# Reading an antibody interface on phosphate acetyltransferase

Let's begin with a glutamate on one of the target's helices, held by our starting antibody through both a salt bridge and a backbone hydrogen bond. The target is phosphate acetyltransferase from Enterobacteriaceae, and the binder is an Fv.

Target sequence: MSRTIMLIPTGTSVGLTSVSLGVIRAMERKGVRLSVFKPIAQPRSGGDAPDQTTTIVRASSSTTTAAEPLKMSHVESLLSSNQKDVLMEEIIANYHANTQDAEVVLVEGLVPTRKHQFAQALNFEIAKNVER

Starting antibody: VH: EVKLDETGGGLVQPGRPMKLSCVASGFDFSEYRMNWVRQSPEKGLEWVAQISSAFSGGETYYSDSVKGRFTISRDDSKSSVYLQMNNLRVEDMGIYYCTGTYAYDDYWGQGTSVTVSS VL: DVVMTQTPLSLPVSLGDQASISCRSSQSLDVGYYYNYFRWYLQKPGQSPKVLIYKVSNLYSGVPDRFSGSGSGTDFTLKISRVEAEDLGVYFCSQDINRRLTFGGGTKLEIK

The predicted pose of the binder on its target:
Amino acid sequence: MSRTIMLIPTGTSVGLTSVSLGVIRAMERKGVRLSVFKPIAQPRSGGDAPDQTTTIVRASSSTTTAAEPLKMSHVESLLSSNQKDVLMEEIIANYHANTQDAEVVLVEGLVPTRKHQFAQALNFEIAKNVER
Amino acid sequence: EVKLDETGGGLVQPGRPMKLSCVASGFDFSEYRMNWVRQSPEKGLEWVAQISSAFSGGETYYSDSVKGRFTISRDDSKSSVYLQMNNLRVEDMGIYYCTGTYAYDDYWGQGTSVTVSS
Amino acid sequence: DVVMTQTPLSLPVSLGDQASISCRSSQSLDVGYYYNYFRWYLQKPGQSPKVLIYKVSNLYSGVPDRFSGSGSGTDFTLKISRVEAEDLGVYFCSQDINRRLTFGGGTKLEIK
Repeated sequence: MSRTIMLIPTGTSVGLTSVSLGVIRAMERKGVRLSVFKPIAQPRSGGDAPDQTTTIVRASSSTTTAAEPLKMSHVESLLSSNQKDVLMEEIIANYHANTQDAEVVLVEGLVPTRKHQFAQALNFEIAKNVER
Repeated sequence: EVKLDETGGGLVQPGRPMKLSCVASGFDFSEYRMNWVRQSPEKGLEWVAQISSAFSGGETYYSDSVKGRFTISRDDSKSSVYLQMNNLRVEDMGIYYCTGTYAYDDYWGQGTSVTVSS
Repeated sequence: DVVMTQTPLSLPVSLGDQASISCRSSQSLDVGYYYNYFRWYLQKPGQSPKVLIYKVSNLYSGVPDRFSGSGSGTDFTLKISRVEAEDLGVYFCSQDINRRLTFGGGTKLEIK
């Protein structure tokens, strides 16, 4: 039975990537089978560039897995067409498909920005639904 | 245990209305998008209507064959979804199933029979 | 709407045979994301449809491993390695892109 830890940022300047990497390294030192789940890519450069945490984990760890995040352009398309339920279904499906073999899953929550105000509501909905 | 329990079917004359109900249990109903799907020998399985989850605002969607005549609605406090069918036609006849979907979850009721005959 | 075409319409088999059922969609179901809404169902006489396979190839809980699903794009296949009496009935494929569910016309798996 896996356990889930979700990091939910309180603002834009909280260094979420650094906190995530610190937790990841601590878990790896203890030999934990860890999977990292970022629901939606939030690259610093914007657009559909690769997610920073996901890229670092894949490049630097052979034992920790990181699922491919949803692209922001796809997410924005679903939101603009009033398809929040489809978005949640895709997030939760991706979570389960990519975390089955983990002892611990670290969910990196979404950073609320001026452009992405939906992040707060989505973080809470994700936390609710990854528990089962 | 998941259960979807459809009621309200029966015999109705063409042009008349009928309302179907579906009561759900065993899952977090408000998170699921709910559908009505009907089945007839001639057309097989045919999607009728969908209502989105509460998180998505309860938006409604209809097949072209029923649009303007049928209304889907939900009451999350009662874990229920409804189908109001107006101006029923012979081609609307069949078994009506209530279904619920969330990601890979896909729940079906036992169905309620709708017979449209003069 | 996405049209789902199943073949064959009727599949007579002997118990223990392999069975293969095909489903073709009118447009690609590979929409570039992690969840594919393609499903296979079995409907036994007098019962509602029961989901067998979700996401093209994943067995639903309680479904025997003699069932398998495969495919991508527009072409999907359900296989039964050794048909048992409890497998008889009508098989349907379905898709759920853009909320407009569409179903295949069905394939009746029957003895002969």

That glutamate is Glu89. Target residues carry no prefix, while H: and L: mark the antibody's heavy and light chains, each numbered sequentially. Every structure and effect we discuss is a model's prediction, plausible but untested. Each mutant is built on, and compared with, the best design so far, which we call the template.

## H:Arg33Ile, H:Tyr102Gly, L:Arg99Asn

H:Arg33 pairs with Glu89, H:Tyr102 lies against Glu89, Ile92 and Asn129, and L:Arg99 pairs with Asp85. Predicted binding is sharply reduced. The model cannot place this mutant reliably, probably because charge pairing and aromatic packing disappear together.

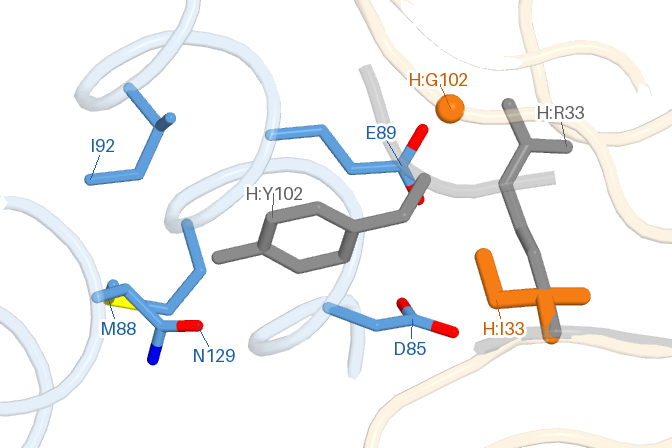
H:Tyr102Gly and H:Arg33Ile on the template's pose near Asp85, Glu89 and Ile92, with old side chains gray, new ones orange and target residues blue. Dashes in these pictures mark polar contacts in a single prediction; the discussion ignores those that don't recur across predictions.

## H:Ser52Arg, H:Thr101Lys, L:Tyr34Val, L:Tyr35Leu

H:Ser52 grazes Asp85, and H:Thr101 grazes Glu89. L:Tyr34 touches Glu68, Leu70 and Asn94, and L:Tyr35 touches Glu90 and Ala93. The mutant scores below the template. H:Arg52 pairs with Asp85, but L:Arg99 loses that bridge, and neither replacement for tyrosine holds a contact. The new charge may merely displace an existing partner.

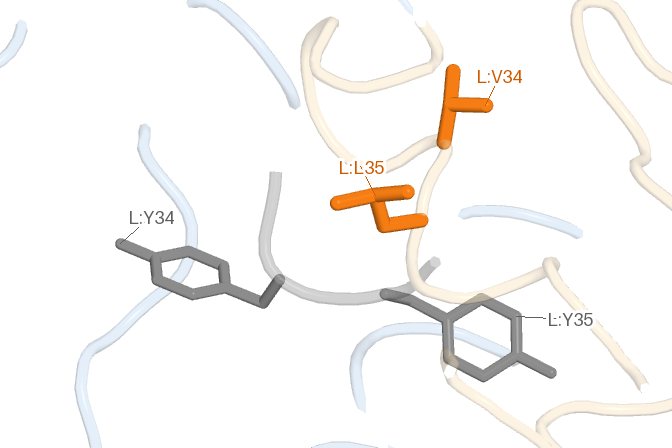
L:Tyr34Val and L:Tyr35Leu, with the template laid onto the new pose and no target residue near enough to draw.

## H:Ser30Glu, H:Tyr102Phe, L:Gly32Ser, L:Phe38Leu

Of these, only H:Tyr102 makes steady contact, along Glu89, Ile92 and Asn129. The combination is predicted to be beneficial and becomes our template. H:Phe102 keeps those neighbors and adds Met88 and Arg132, while H:Glu30 brushes Lys128. A ring without a hydroxyl may suit this partly nonpolar patch, though its contribution is not isolated.

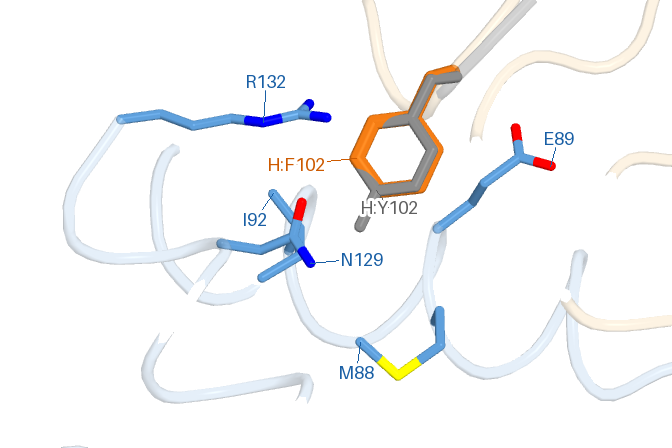
H:Tyr102Phe among Met88, Glu89, Ile92, Asn129 and Arg132.

## H:Ala54Phe, H:Gly57Asn

Neither original CDR-H2 residue has a lasting target contact. This mutant comes out ahead in the prediction, so we keep both substitutions. The pose shifts: H:Phe54 rests against Arg132, H:Glu30 pairs with that arginine, and H:Phe55 reaches Ile92. H:Asn57 stays clear. Aromatic rings can interact well with arginine's flat, charged end, which may explain the gain.

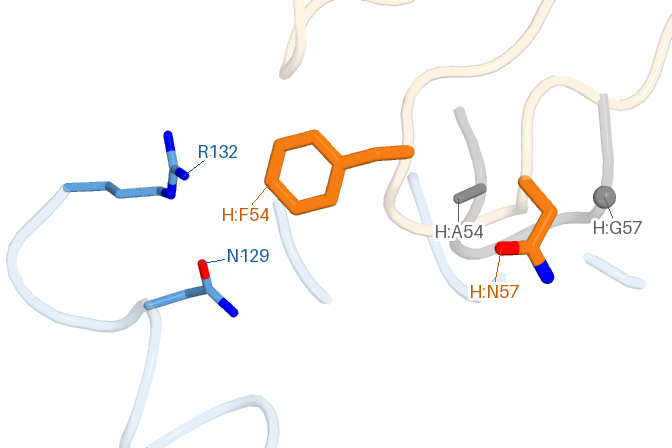
H:Ala54Phe and H:Gly57Asn near Asn129 and Arg132.

## L:Ser32Gly, L:Arg99Gly

In the current pose, L:Ser32 touches His74. L:Arg99 bridges to Asp85, hydrogen-bonds to the Asn82 backbone and lies against Gln83. The mutant is far inferior by the score. The glycines only skim His74 and Gln83, and losing arginine's polar network is the likeliest cost.

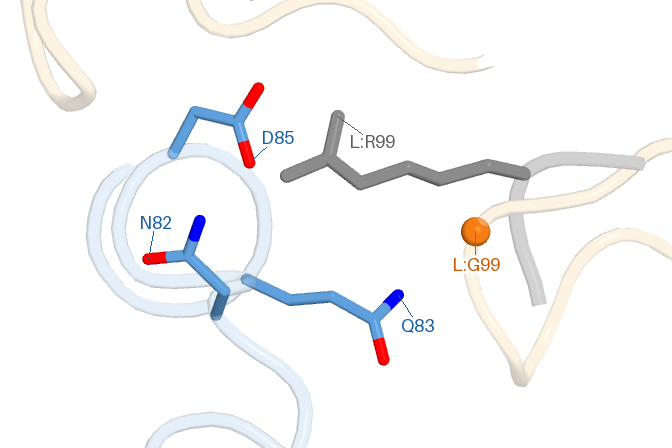
L:Arg99Gly beside Asn82, Gln83 and Asp85.

## H:Phe55Val, L:Ser32Asp, L:Tyr35Arg

H:Phe55 spans Asp85, Met88, Ile92 and Asn129, L:Ser32 meets His74, and L:Tyr35 covers Leu70 and Glu90. Together the substitutions are predicted to be deleterious. In a shifted pose, H:Val55 reaches only Lys84 and Asp85, and both new light-chain residues disengage. Valine seems too small to cover the nonpolar patch.

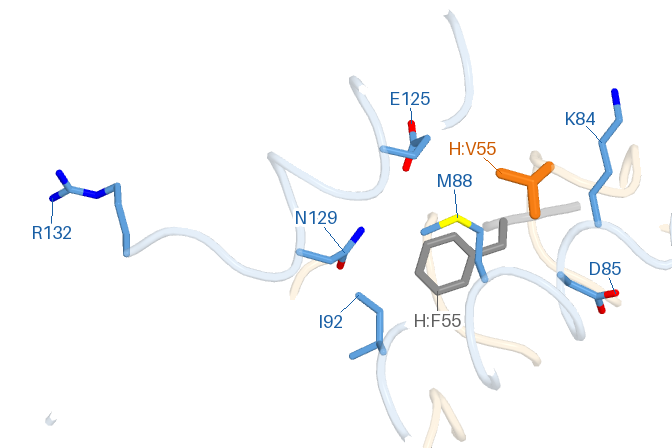
H:Phe55Val with Lys84, Asp85, Met88, Ile92 and Asn129.

## H:Phe54Leu, L:Arg99Thr

Here we replace a ring lying on Arg132 and the arginine engaging Asn82, Gln83 and Asp85. Predicted binding is reduced. H:Leu54 finds no stable partner, and H:Glu30 loses its bridge to Arg132. L:Thr99 hydrogen-bonds to Gln83, but a short, neutral side chain presumably cannot replace the ion pair.

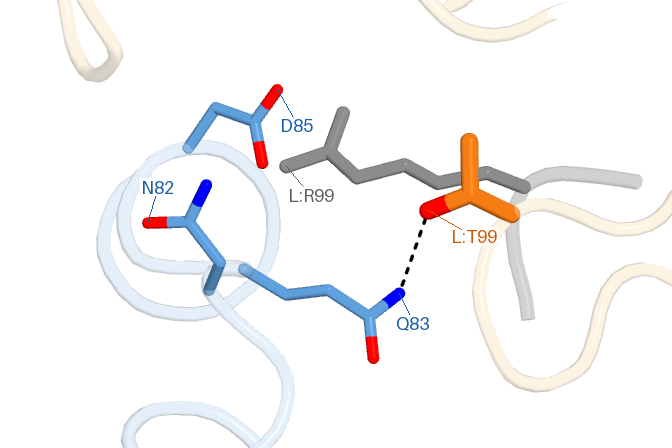
L:Arg99Thr next to Asn82, Gln83 and Asp85.

## H:Phe55Lys, L:Tyr34Lys

H:Phe55 covers the patch around Met88 and Ile92, while L:Tyr34 leans on Glu68. The prediction puts this mutant behind. The pose moves, neither lysine settles on the target, and H:Glu30 and H:Glu31 release Arg132. Nearby acids are apparently not enough to make lysine a substitute for these rings.

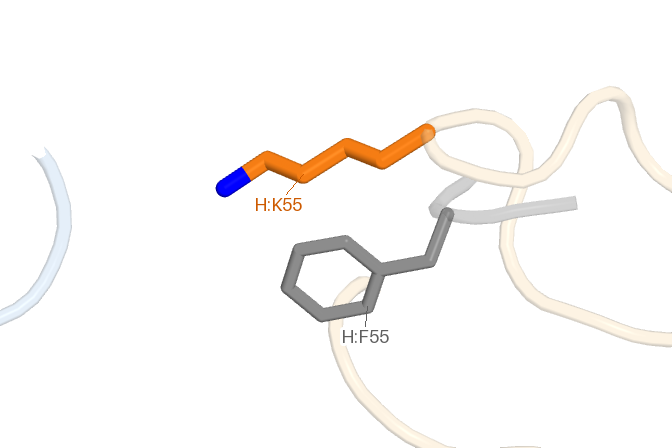
H:Phe55Lys, with the template overlaid on the new pose and no target residue within drawing range.

## H:Glu30Ser, H:Phe54Ile, H:Thr101Ile

H:Glu30 and H:Phe54 both engage Arg132, and H:Thr101 just reaches Glu89. This mutant scores below the template. H:Ser30 and H:Ile54 make no steady contact, H:Glu31 also lets go of Arg132, and H:Ile101 remains marginal. A weakened hold on that arginine probably accounts for the drop.

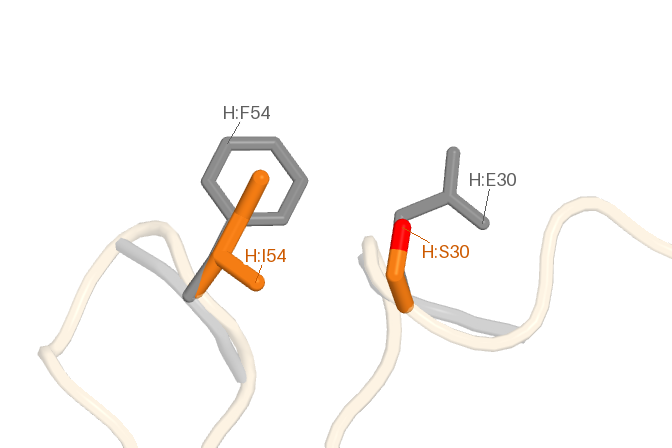
H:Phe54Ile and H:Glu30Ser, with the template placed on the new pose and no target residue close enough to show.

## H:Glu30Asp, H:Phe102Val, L:Tyr35Leu

H:Glu30 pairs with Arg132, H:Phe102 sits on Glu89 and Ile92, and L:Tyr35 sits on Leu70 and Glu90. The predicted effect is strongly deleterious. H:Asp30 preserves the bridge, but the pose shifts, H:Val102 and H:Phe55 both lose Ile92, and L:Leu35 disengages. That points toward the missing rings as the cause.

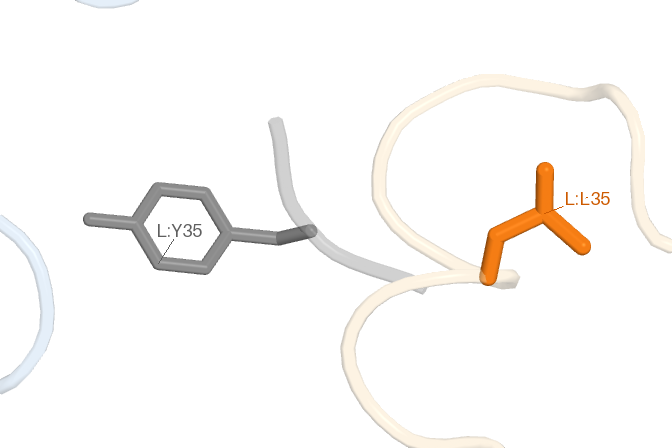
L:Tyr35Leu, with the template superposed on the new pose and no target residue near enough to appear.

## H:Ser52Lys, H:Phe54Tyr, H:Ser56Ile, L:Val31Leu

H:Ser56 hydrogen-bonds to both the backbone and side chain of Asp85, which H:Ser52 grazes. H:Phe54 lies on Arg132, and L:Val31 brushes His74. The mutant comes out far behind in the prediction. H:Lys52 bridges to Asp85, H:Tyr54 trades Arg132 for a hydrogen bond to Asn129, and L:Leu31 loses contact. H:Ile56 still touches Asp85 but has no hydroxyl to offer, plausibly a costly change beside a carboxylate.

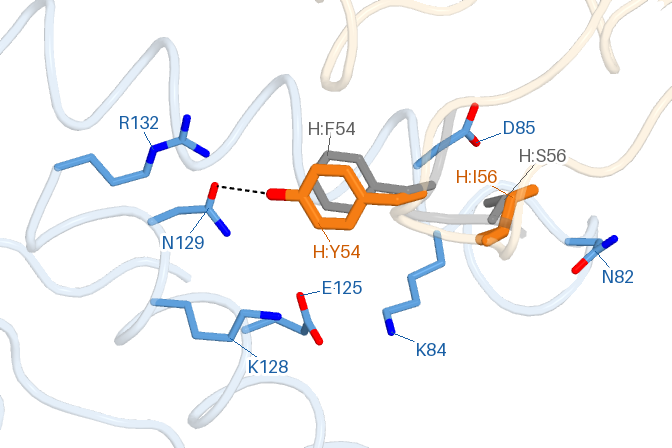
H:Ser56Ile and H:Phe54Tyr near Asp85, Asn129 and Arg132.

## L:Tyr34Pro, L:Tyr37Phe

L:Tyr34 rests on Glu68, and L:Tyr37 hydrogen-bonds to Glu90. The pair is predicted to be neutral, and the template stays. L:Pro34 meets Lys71, while L:Phe37 only skims His74 and Glu90. Both tyrosines appear replaceable, unless opposing effects cancel.

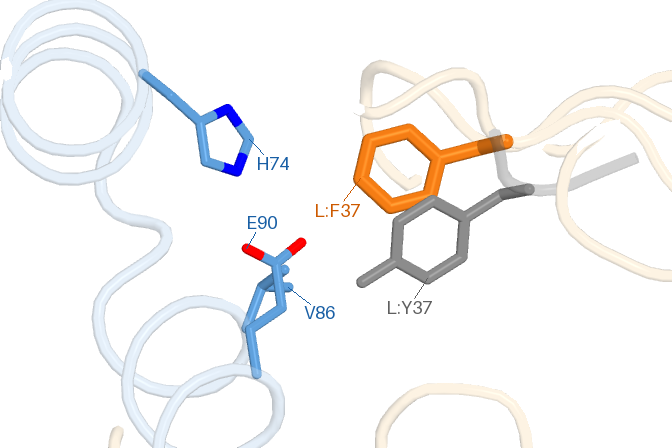
L:Tyr37Phe with His74, Val86 and Glu90.

## H:Ser52Lys, L:Tyr34Phe, L:Asn98Ile, L:Arg99Lys

H:Ser52 and L:Asn98 lightly touch Asp85 and Gln83, respectively. L:Tyr34 meets Glu68, and L:Arg99 engages Asn82, Gln83 and Asp85. Predicted binding is greatly reduced. H:Lys52 pairs with Asp85, but none of the new light-chain residues holds a contact. Positive charge alone seems insufficient at L:99, although H:Lys52 may also compete for the aspartate.

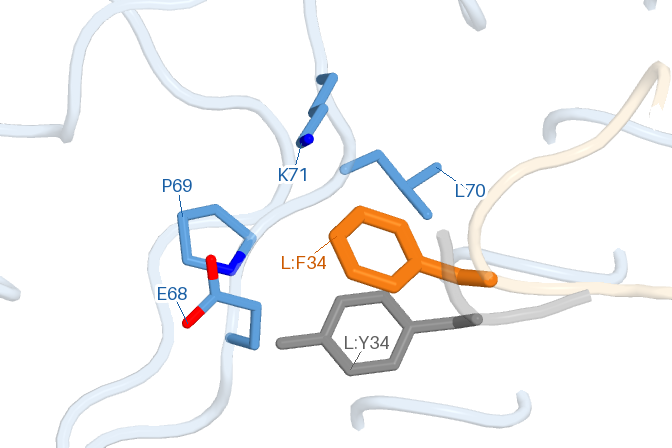
L:Tyr34Phe beside Glu68, Pro69, Leu70 and Lys71.

## H:Glu31Ile, H:Gly58His, H:Thr101Ile

H:Glu31 bridges to Arg132, H:Gly58 has no steady partner, and H:Thr101 grazes Glu89. This mutant is superior by the score and becomes the template. H:Ile31 now lies against Arg132, H:His58 stays clear, and H:Ile101 remains marginal. With other acids already serving that arginine, nonpolar packing may be more useful, but the contacts do not settle which substitution helps.

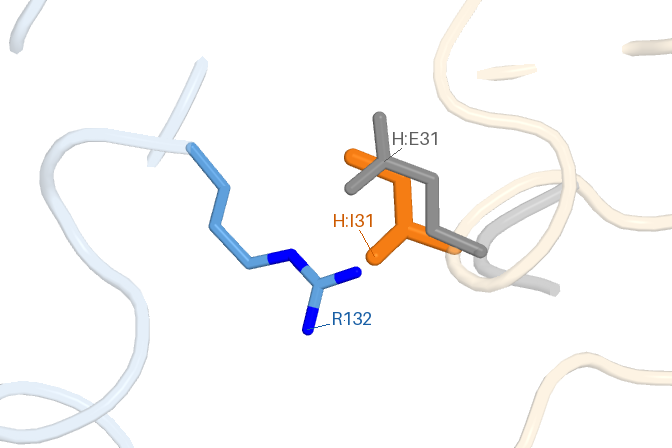
H:Glu31Ile with Arg132.

## What this target asks of a binder

That last mutant is our best overall, scoring far above the starting antibody.

Final antibody: VH: EVKLDETGGGLVQPGRPMKLSCVASGFDFEIYRMNWVRQSPEKGLEWVAQISSFFSNHETYYSDSVKGRFTISRDDSKSSVYLQMNNLRVEDMGIYYCTGIFAYDDYWGQGTSVTVSS VL: DVVMTQTPLSLPVSLGDQASISCRSSQSLDVSYYYNYLRWYLQKPGQSPKVLIYKVSNLYSGVPDRFSGSGSGTDFTLKISRVEAEDLGVYFCSQDINRRLTFGGGTKLEIK

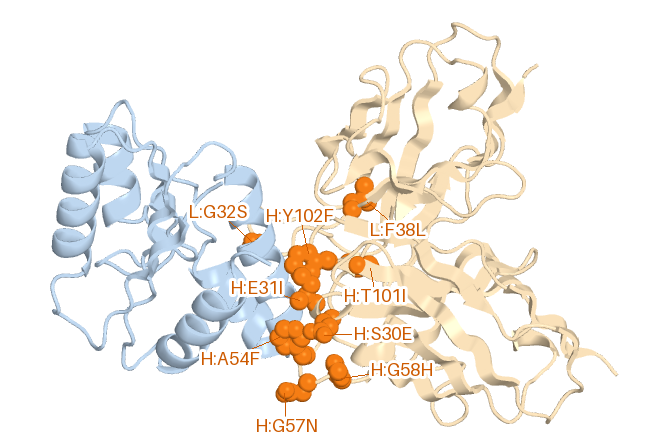
The final complex, with the target pale blue, the antibody pale orange and side chains that differ from the start as orange spheres.

Most substitutions were made in groups, so individual assignments remain inferences. At the acidic center, the predictions favor H:Arg33 for Glu89 and L:Arg99 for Asp85, with the small hydroxyl of H:Ser56 also bonding to Asp85. They favor phenylalanines at H:55 and H:102 over the patch around Met88 and Ile92. Around Arg132, they prefer a mixture of charge and packing: H:Asp28 and H:Glu30 alongside H:Ile31 and H:Phe54. In CDR-L1, L:Tyr35 looks worth keeping near Leu70, while L:34 and L:37 seem more tolerant.

The predictions argue against adding positive charge at H:52, replacing L:Arg99 even with lysine, and trading the phenylalanines at H:54, H:55 and H:102 for nonaromatic side chains.